Mutating a minibinder against a Desulfuribacillus thioesterase domain

The target was a thioesterase domain-containing protein from Desulfuribacillus, possibly just one domain of it, and the binder was a 64-residue miniprotein.

Target sequence: MKVVYHANYAVWFEVARTNALRETGHSYKEMEQLGVVMPVVELNCKYKRPATYDDILEVHAQIITFTGVKLVFRYKVIHKERQELLAEGETVHAFLKHGRPINLKKQHPEFAELITNVMEGSNV

Starting binder: QDKRYKLIFVPTIDAKGDVYSIIILLIEEDEDGNEKELERLQVLRKIKTKDGDEDVIVRKRTRN

Folding the sequences together gives this model.
Amino acid sequence: MKVVYHANYAVWFEVARTNALRETGHSYKEMEQLGVVMPVVELNCKYKRPATYDDILEVHAQIITFTGVKLVFRYKVIHKERQELLAEGETVHAFLKHGRPINLKKQHPEFAELITNVMEGSNV
Amino acid sequence: QDKRYKLIFVPTIDAKGDVYSIIILLIEEDEDGNEKELERLQVLRKIKTKDGDEDVIVRKRTRN
């Protein structure tokens, strides 16, 4: 079968957002070391054209919403060579610390500011 | 009026999710929602040390 299994798009989204968050520097790792996790509470994906297992993909990730309790990423999966949109989607994340919901803007404002700066483009 | 800016993170991956390169796009958005790419930054691959540690090297291509 040439066509990629549809669940792989969620893996590709995870790769893209993980790279985006790690590019904020050491602060993402520090947040994890303090016990803050960012589970996916909602995932959607719209499949436009199939991908194959031999394809090279550009996975666009953008933070589109950050309220302190909620973080939303938007993704586009682009076939690198053809520059065709293959899929698009969103993930919605909560913030938990030691299993309890938190507002990151209240409990860790320095980390929240970094996310806001990435979303607004002020640290480039 | 005031322009807004956003970042888009673009890893290039294969179907297994292995990352070949990472580009960061700086996008300027006007009040009408029109987008203009201002900068394109290439993040270089991590360099493995003999102890397995990895270094991340970030290189800018252009900026105005």

The starting design laid its first strand alongside a target strand, with backbone hydrogen bonds from binder Phe9, Pro11 and Ile13 to target Ala61, Val59 and Leu57. Those side chains reached toward the target helix running through Trp12, Ala16 and Ala20, while binder Ile8 and Val10 lay over target His60. Binder Leu7 met the target's C-terminal end, and the second and third strands added contacts around target Asn19 and Glu23.

All structures here were computed, and every verdict on binding came from a prediction of the interface, not a measurement. Each candidate was built on and compared with the reference, meaning the best design so far. Mutations always refer to the binder.

1. I8V/I13Y changed both ends of the paired strand. Ile8 had rested on target His60 and Gln62, and Ile13 on target Trp12, Leu57 and Val59. The pair was predicted to be very harmful, with no reliable binding pose. Tyrosine may have been too bulky between target helix and strand, though the shortened side chain at 8 could also have contributed.

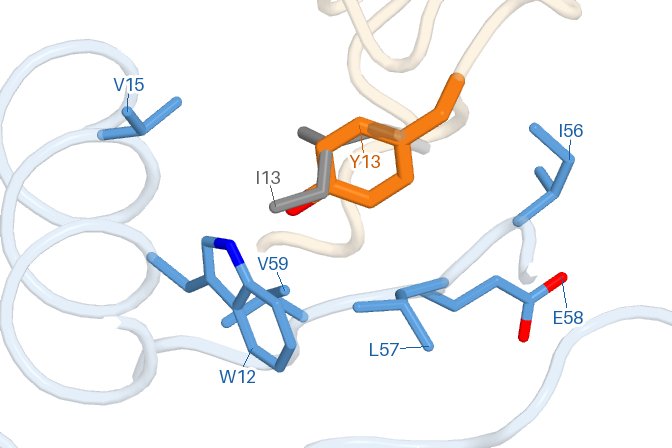
I13Y laid onto the earlier pose near target Trp12, Leu57 and Val59, with the old side chain gray, the new one orange and target residues blue. In every panel, a dashed line is a polar contact in that particular model; some don't hold up in repeat predictions, and the text doesn't count them.

2. I24V/L26I altered the second strand, where Ile24 touched target Glu23 and Leu26 touched target Val124. This was predicted to be harmless but no improvement, so the reference stayed. Val24 had no consistent contact, while Ile26 still reached target Val124. The packing lost at 24 apparently mattered little.

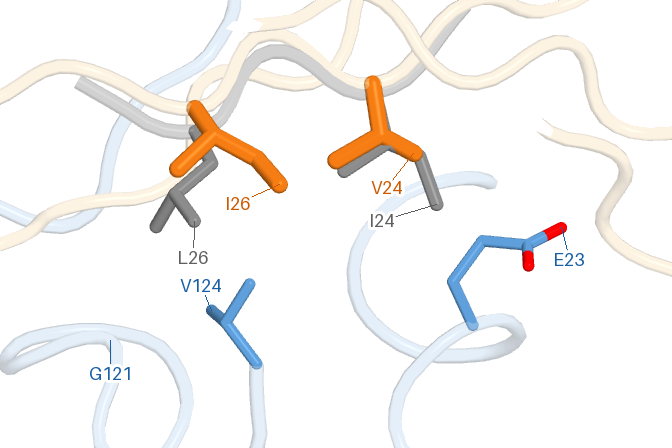
I24V and L26I with target Glu23, Gly121 and Val124.

3. V10Y/I22N replaced Val10, which lay across target Glu58 and His60, and Ile22, which leaned on target Asn19. The prediction was severely harmful, and the binder could not be placed with confidence. Both mutations removed β-branched residues, which suit strands, and asparagine is a poor strand former, so a weakened sheet is one possible explanation.

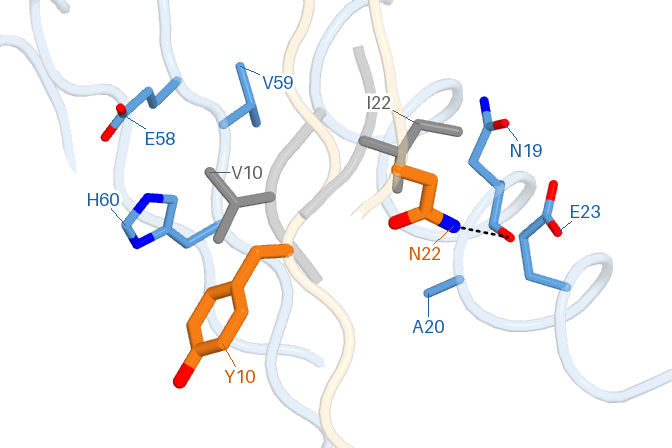
V10Y and I22N with target Asn19, Glu58 and His60.

4. In A15Q/E39K, the loop residue Ala15 had touched target Tyr53 and hydrogen-bonded through its backbone to target Trp12. Glu39 only grazed target Val124. Together the mutations were predicted to be very harmful and gave no dependable pose. A long polar glutamine may fit poorly beside those aromatic rings, but the charge reversal could not be excluded.

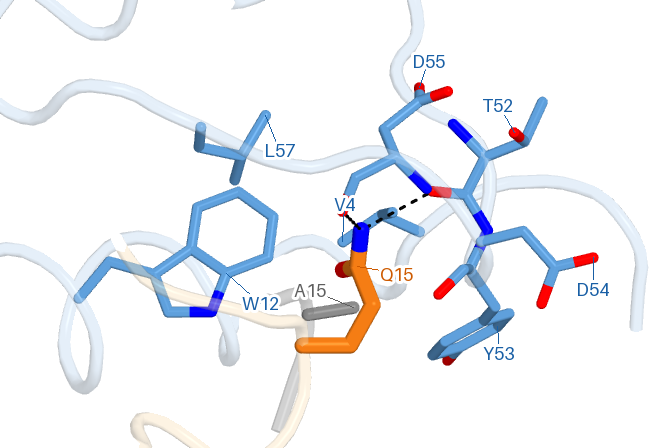
A15Q near target Val4, Trp12 and Tyr53.

5. I8E/A15V changed Ile8, over target His60 and Gln62, and Ala15, beside target Trp12 and Tyr53. It was predicted to be helpful and became the reference. Glu8 hydrogen-bonded to both of its polar neighbors, and binder Lys6 gained a hydrogen bond to target Gln62. Val15 kept the backbone bond and packed against target Val4, Trp12 and Tyr53. A polar partner for a polar surface and fuller filling of a hydrophobic corner were both plausible contributors.

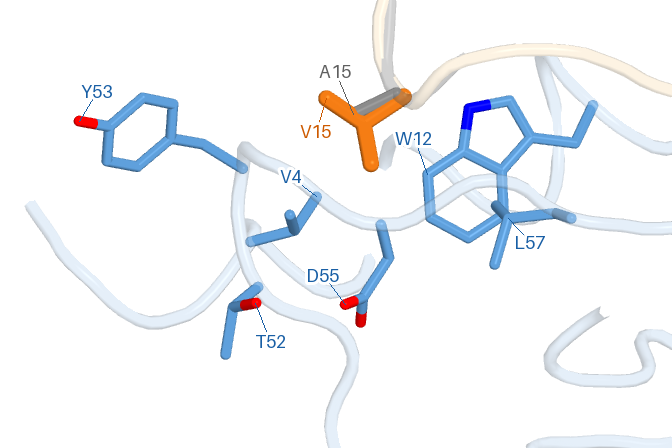
A15V among target Val4, Trp12 and Tyr53.

6. K6F/T12V replaced Lys6, hydrogen-bonded to target Gln62, and Thr12, which rested against target Lys80. The outcome was predicted to be harmful. The binder shifted, Phe6 only brushed target Ser122 and Val124, and Val12 stayed on target Lys80. Binder Leu7 lost target Val118 and Gly121, and Glu8 stopped packing on target His60. Since the lost contacts clustered near position 6, phenylalanine was the likelier cause.

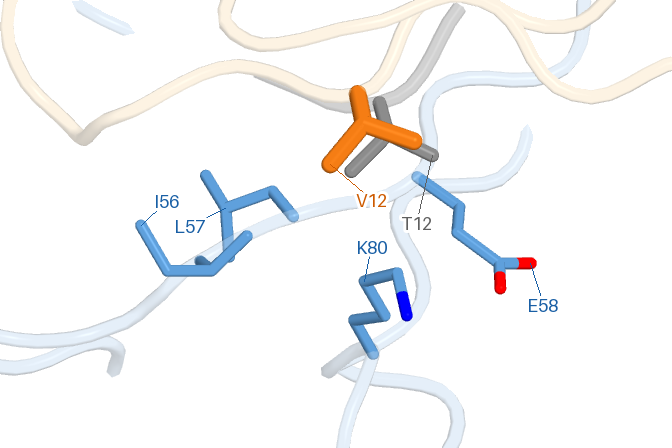
T12V near target Glu58 and Lys80.

7. F9Y/I57V added a hydroxyl to Phe9, which sat against target Ala20, Glu23 and Val118, and trimmed Ile57, which had no regular target contact. The predicted effect was neutral, and neither mutation was kept. Tyr9 preserved the packing and hydrogen-bonded to the backbone of target Val118. Binder Leu7 meanwhile traded that residue for target Glu120, perhaps offsetting the new bond.

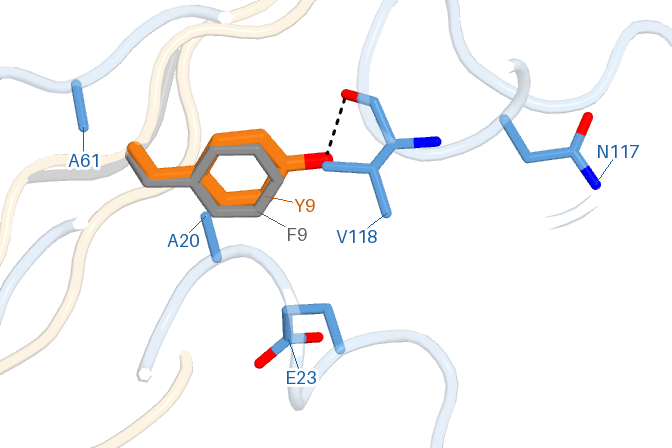
F9Y with target Ala20, Glu23 and Val118.

8. E8L/F9W changed Glu8, with its hydrogen bonds to target His60 and Gln62, and Phe9, against target Ala20, Glu23 and Val118. This candidate was predicted to be highly harmful, and no credible pose emerged. Leucine could not make the side-chain bonds, but isoleucine had been workable there, so overcrowding by tryptophan was a reasonable suspect.

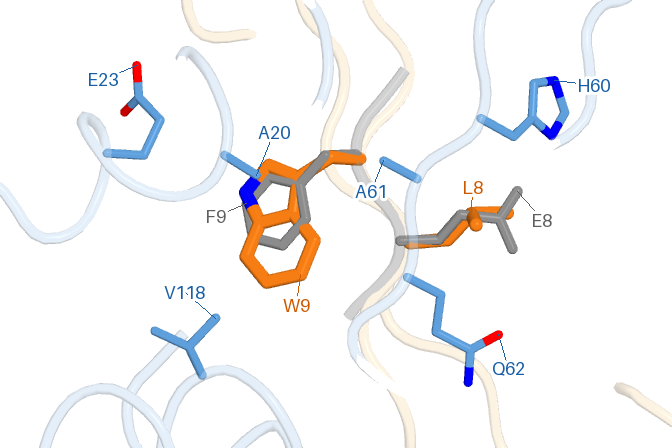
E8L and F9W with target Ala20, His60, Gln62 and Val118.

9. Y5F/I24Y involved Tyr5, which skimmed target Met119 through Gly121, and Ile24, on target Glu23. A very harmful effect was predicted, without a trustworthy pose. Position 24 had tolerated a smaller valine, so a large ring may have obstructed the approach to the target helix. The lost hydroxyl at 5 was not tested separately.

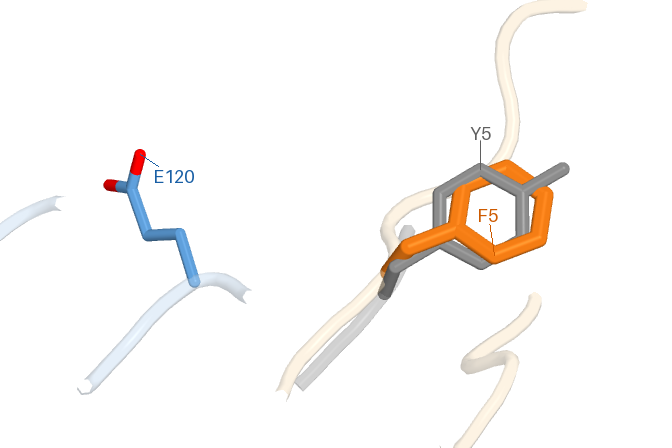
Y5F laid onto the earlier pose near target Glu120.

10. E8S/I24L shortened Glu8, the partner of target His60 and Gln62, and swapped Ile24, on target Glu23, for its isomer. These too were predicted to be very harmful, leaving the placement uncertain. Serine may have been too short to span its neighbors, and leucine lacks the β-branching shared by isoleucine and valine. Either could have mattered.

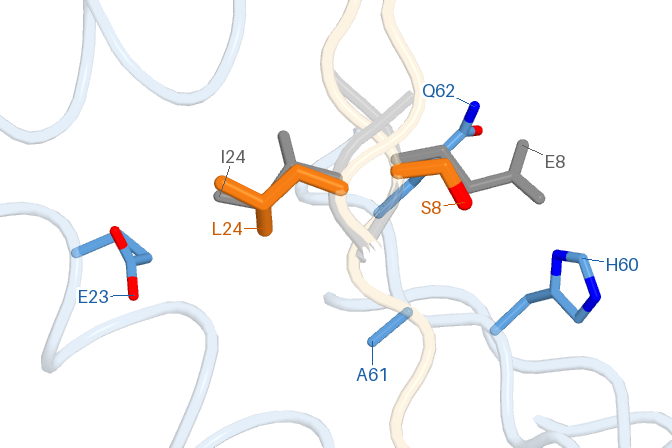
E8S and I24L with target Glu23, His60 and Gln62.

11. L7H/I47V replaced Leu7, which touched target Val118 and Gly121, and Ile47, which made no lasting target contact. The pair was predicted to be helpful and was carried forward as the reference. His7 hydrogen-bonded to the backbone of target Val118 and packed against target Val118, Gly121 and Val124. Binder Val43 regained target Glu23, and binder Arg59 formed a salt bridge with it. Histidine may suit the exposed backbone at the end of a target helix, although Val47 could have helped indirectly.

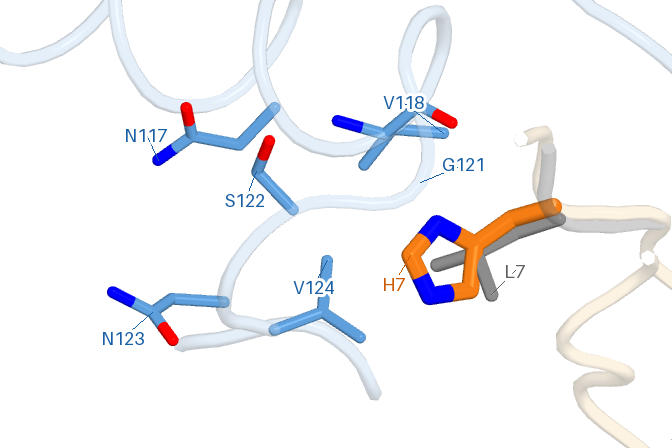
L7H with target Val118, Gly121 and Val124.

12. K6Y/P11I changed Lys6, on target Gln62, and Pro11, which touched target Ala16 and paired with the backbone of target Val59. Predicted to be helpful, it became the next reference. Both new residues kept those contacts, while binder Glu8 lost target Gln62 and binder Ile24 lost target Glu23, so the contacts did not explain the gain. Proline lacks a backbone NH and distorts strands, and isoleucine may have made the pairing more regular.

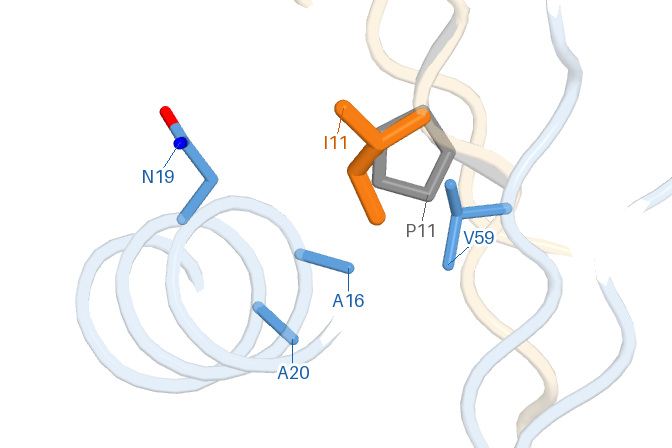
P11I with target Ala16, Asn19 and Val59.

13. V10R/I13M lengthened Val10, over target Glu58 and His60, and Ile13, against target Trp12, Leu57 and Val59. The changes were predicted to be harmless, with no gain, and were dropped. Arg10 lay on the same residues without forming a salt bridge. Met13 kept the backbone pairing and reached target Val15 and Ala16, but binder Glu8 lost target His60 and binder Thr12 lost target Lys80. Flexible chains seemed easier to accommodate at 10 and 13 than tyrosine.

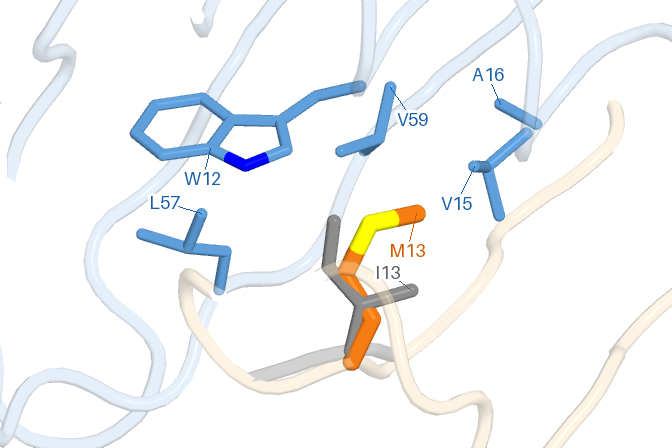
I13M among target Trp12, Val15, Ala16 and Val59.

14. F9Y/T12V revisited Phe9, now on target Ala20 and Val118, and Thr12, on target Lys80. The predicted result was essentially unchanged, and the reference stood. Val12 kept its contact, and Tyr9 again bonded to the backbone of target Val118. Binder His7 lost its packing and backbone pairing with that residue, while binder Tyr5 paired with target Gly121. Positions 7 and 9 may have been competing for the same spot.

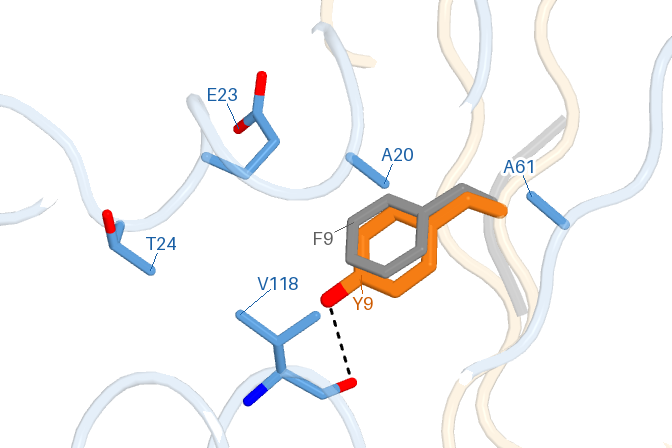
F9Y with target Ala20, Thr24 and Val118.

15. Y20F/Q42I made two positions more hydrophobic, neither of which held a stable target contact in the reference. This was predicted to be harmless without helping, and it was not kept. Phe20 touched target Ile56, while Ile42 remained uninvolved. Binder Phe9 and Ile22 picked up contacts and binder Glu8 lost its packing on target His60. Extra packing at this edge apparently added little.

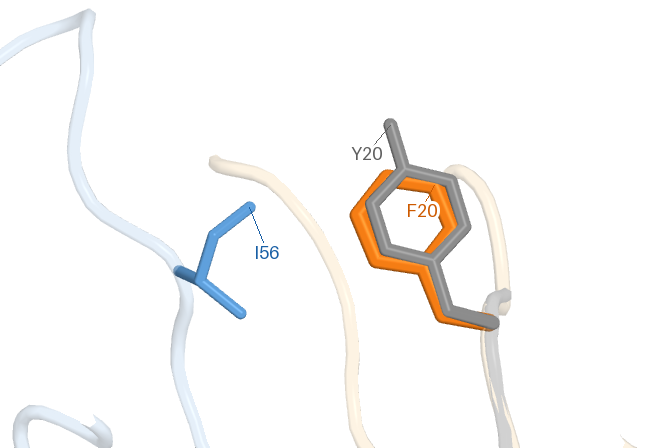
Y20F beside target Ile56.

16. F9Y/K16D combined the change at Phe9, on target Ala20 and Val118, with a charge reversal at Lys16, a loop residue without a persistent target contact. It was predicted to be very harmful, and no convincing pose remained. Tyr9 had been tolerated twice, which pointed toward Asp16. The contacts offered no explanation, though a changed loop shape or repulsion from target Asp55 was conceivable.

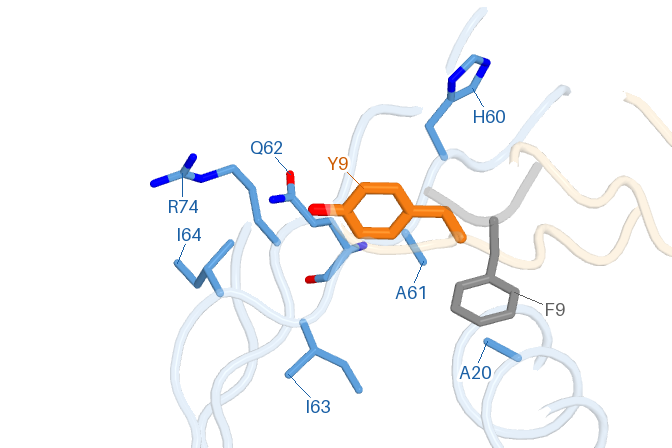
F9Y laid onto the earlier pose near target Ala20, His60 and Ala61.

17. T12V/E31K changed Thr12, against target Lys80, and Glu31, a loop residue with no settled target contact. The prediction was neutral, so the reference was retained. Val12 packed as threonine had, and Lys31 stayed out of the interface. The threonine hydroxyl seemed dispensable, which further implicated Phe6 in candidate 6.

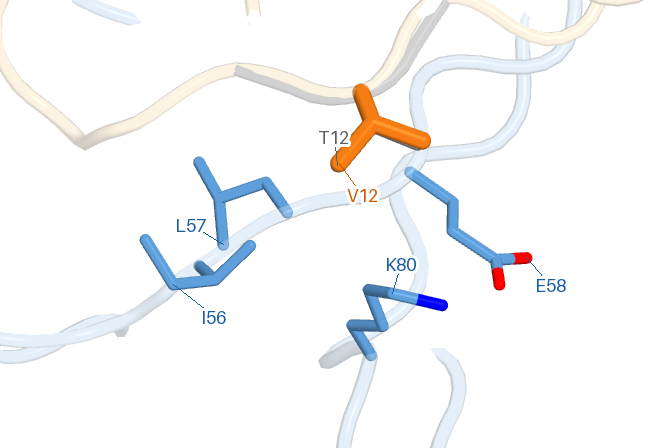
T12V with target Ile56, Glu58 and Lys80.

18. Y6K/V15A restored two starting residues. Tyr6 had rested on target Gln62, and Val15 on target Val4, Trp12, Tyr53 and Asp55. The reversal was predicted to be harmless, though no better, and was not adopted. Lys6 touched target Gln62, and binder Glu8 recovered its bond there. Ala15 kept only target Tyr53 and the backbone bond to target Trp12. This hinted that Glu8 and Ile11 had driven their candidates' gains, although neither was tested alone.

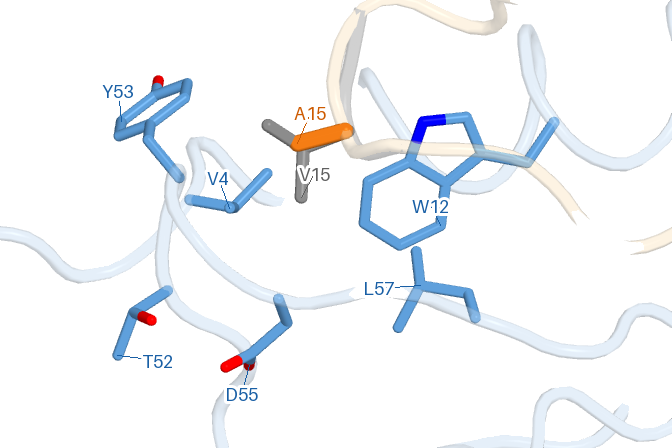
V15A with target Val4, Trp12, Tyr53 and Asp55.

The best design overall was candidate 12, carrying K6Y/L7H/I8E/P11I/A15V/I47V. It was predicted to bind far better than the start, with a confidently modelled interface.

Final binder: QDKRYYHEFVITIDVKGDVYSIIILLIEEDEDGNEKELERLQVLRKVKTKDGDEDVIVRKRTRN

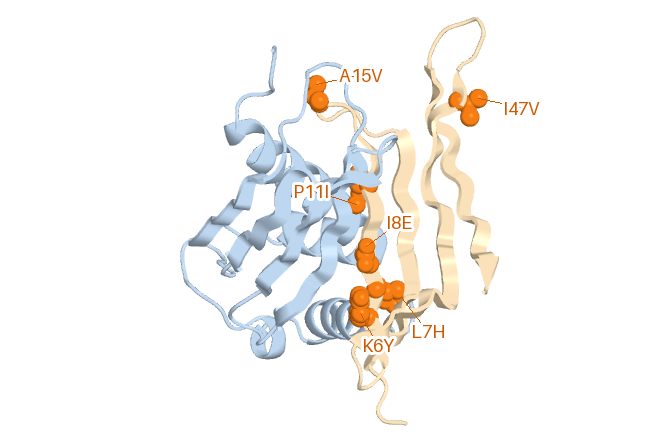
The final complex, with the target pale blue, the binder pale orange and the side chains that differ from the start as orange spheres.

For this target, the predictions favor a regular binder strand pairing with target Leu57, Val59 and Ala61. On the side facing the target helix, they favor phenylalanine or tyrosine at binder position 9, isoleucine over proline at 11, and isoleucine or methionine at 13. On the other side, they favor glutamate at 8 against target His60, and accept valine or arginine at 10, threonine or valine at 12, and lysine or tyrosine at 6.

At the ends of that strand, the favored residues are histidine at 7, bonding to the backbone of target Val118, and a small hydrophobic residue at 15 beside target Trp12 and Tyr53. Binder Ile22 on target Asn19, and Val43 and Arg59 on target Glu23, complete the main contacts.

The predictions argue for caution with tryptophan at 9, tyrosine at 10, 13 or 24, phenylalanine at 6, glutamine at 15, aspartate at 16 and asparagine at 22. The same goes for valine, leucine or serine at 8 and leucine at 24. Each came paired with another mutation, so these are suspects rather than established causes.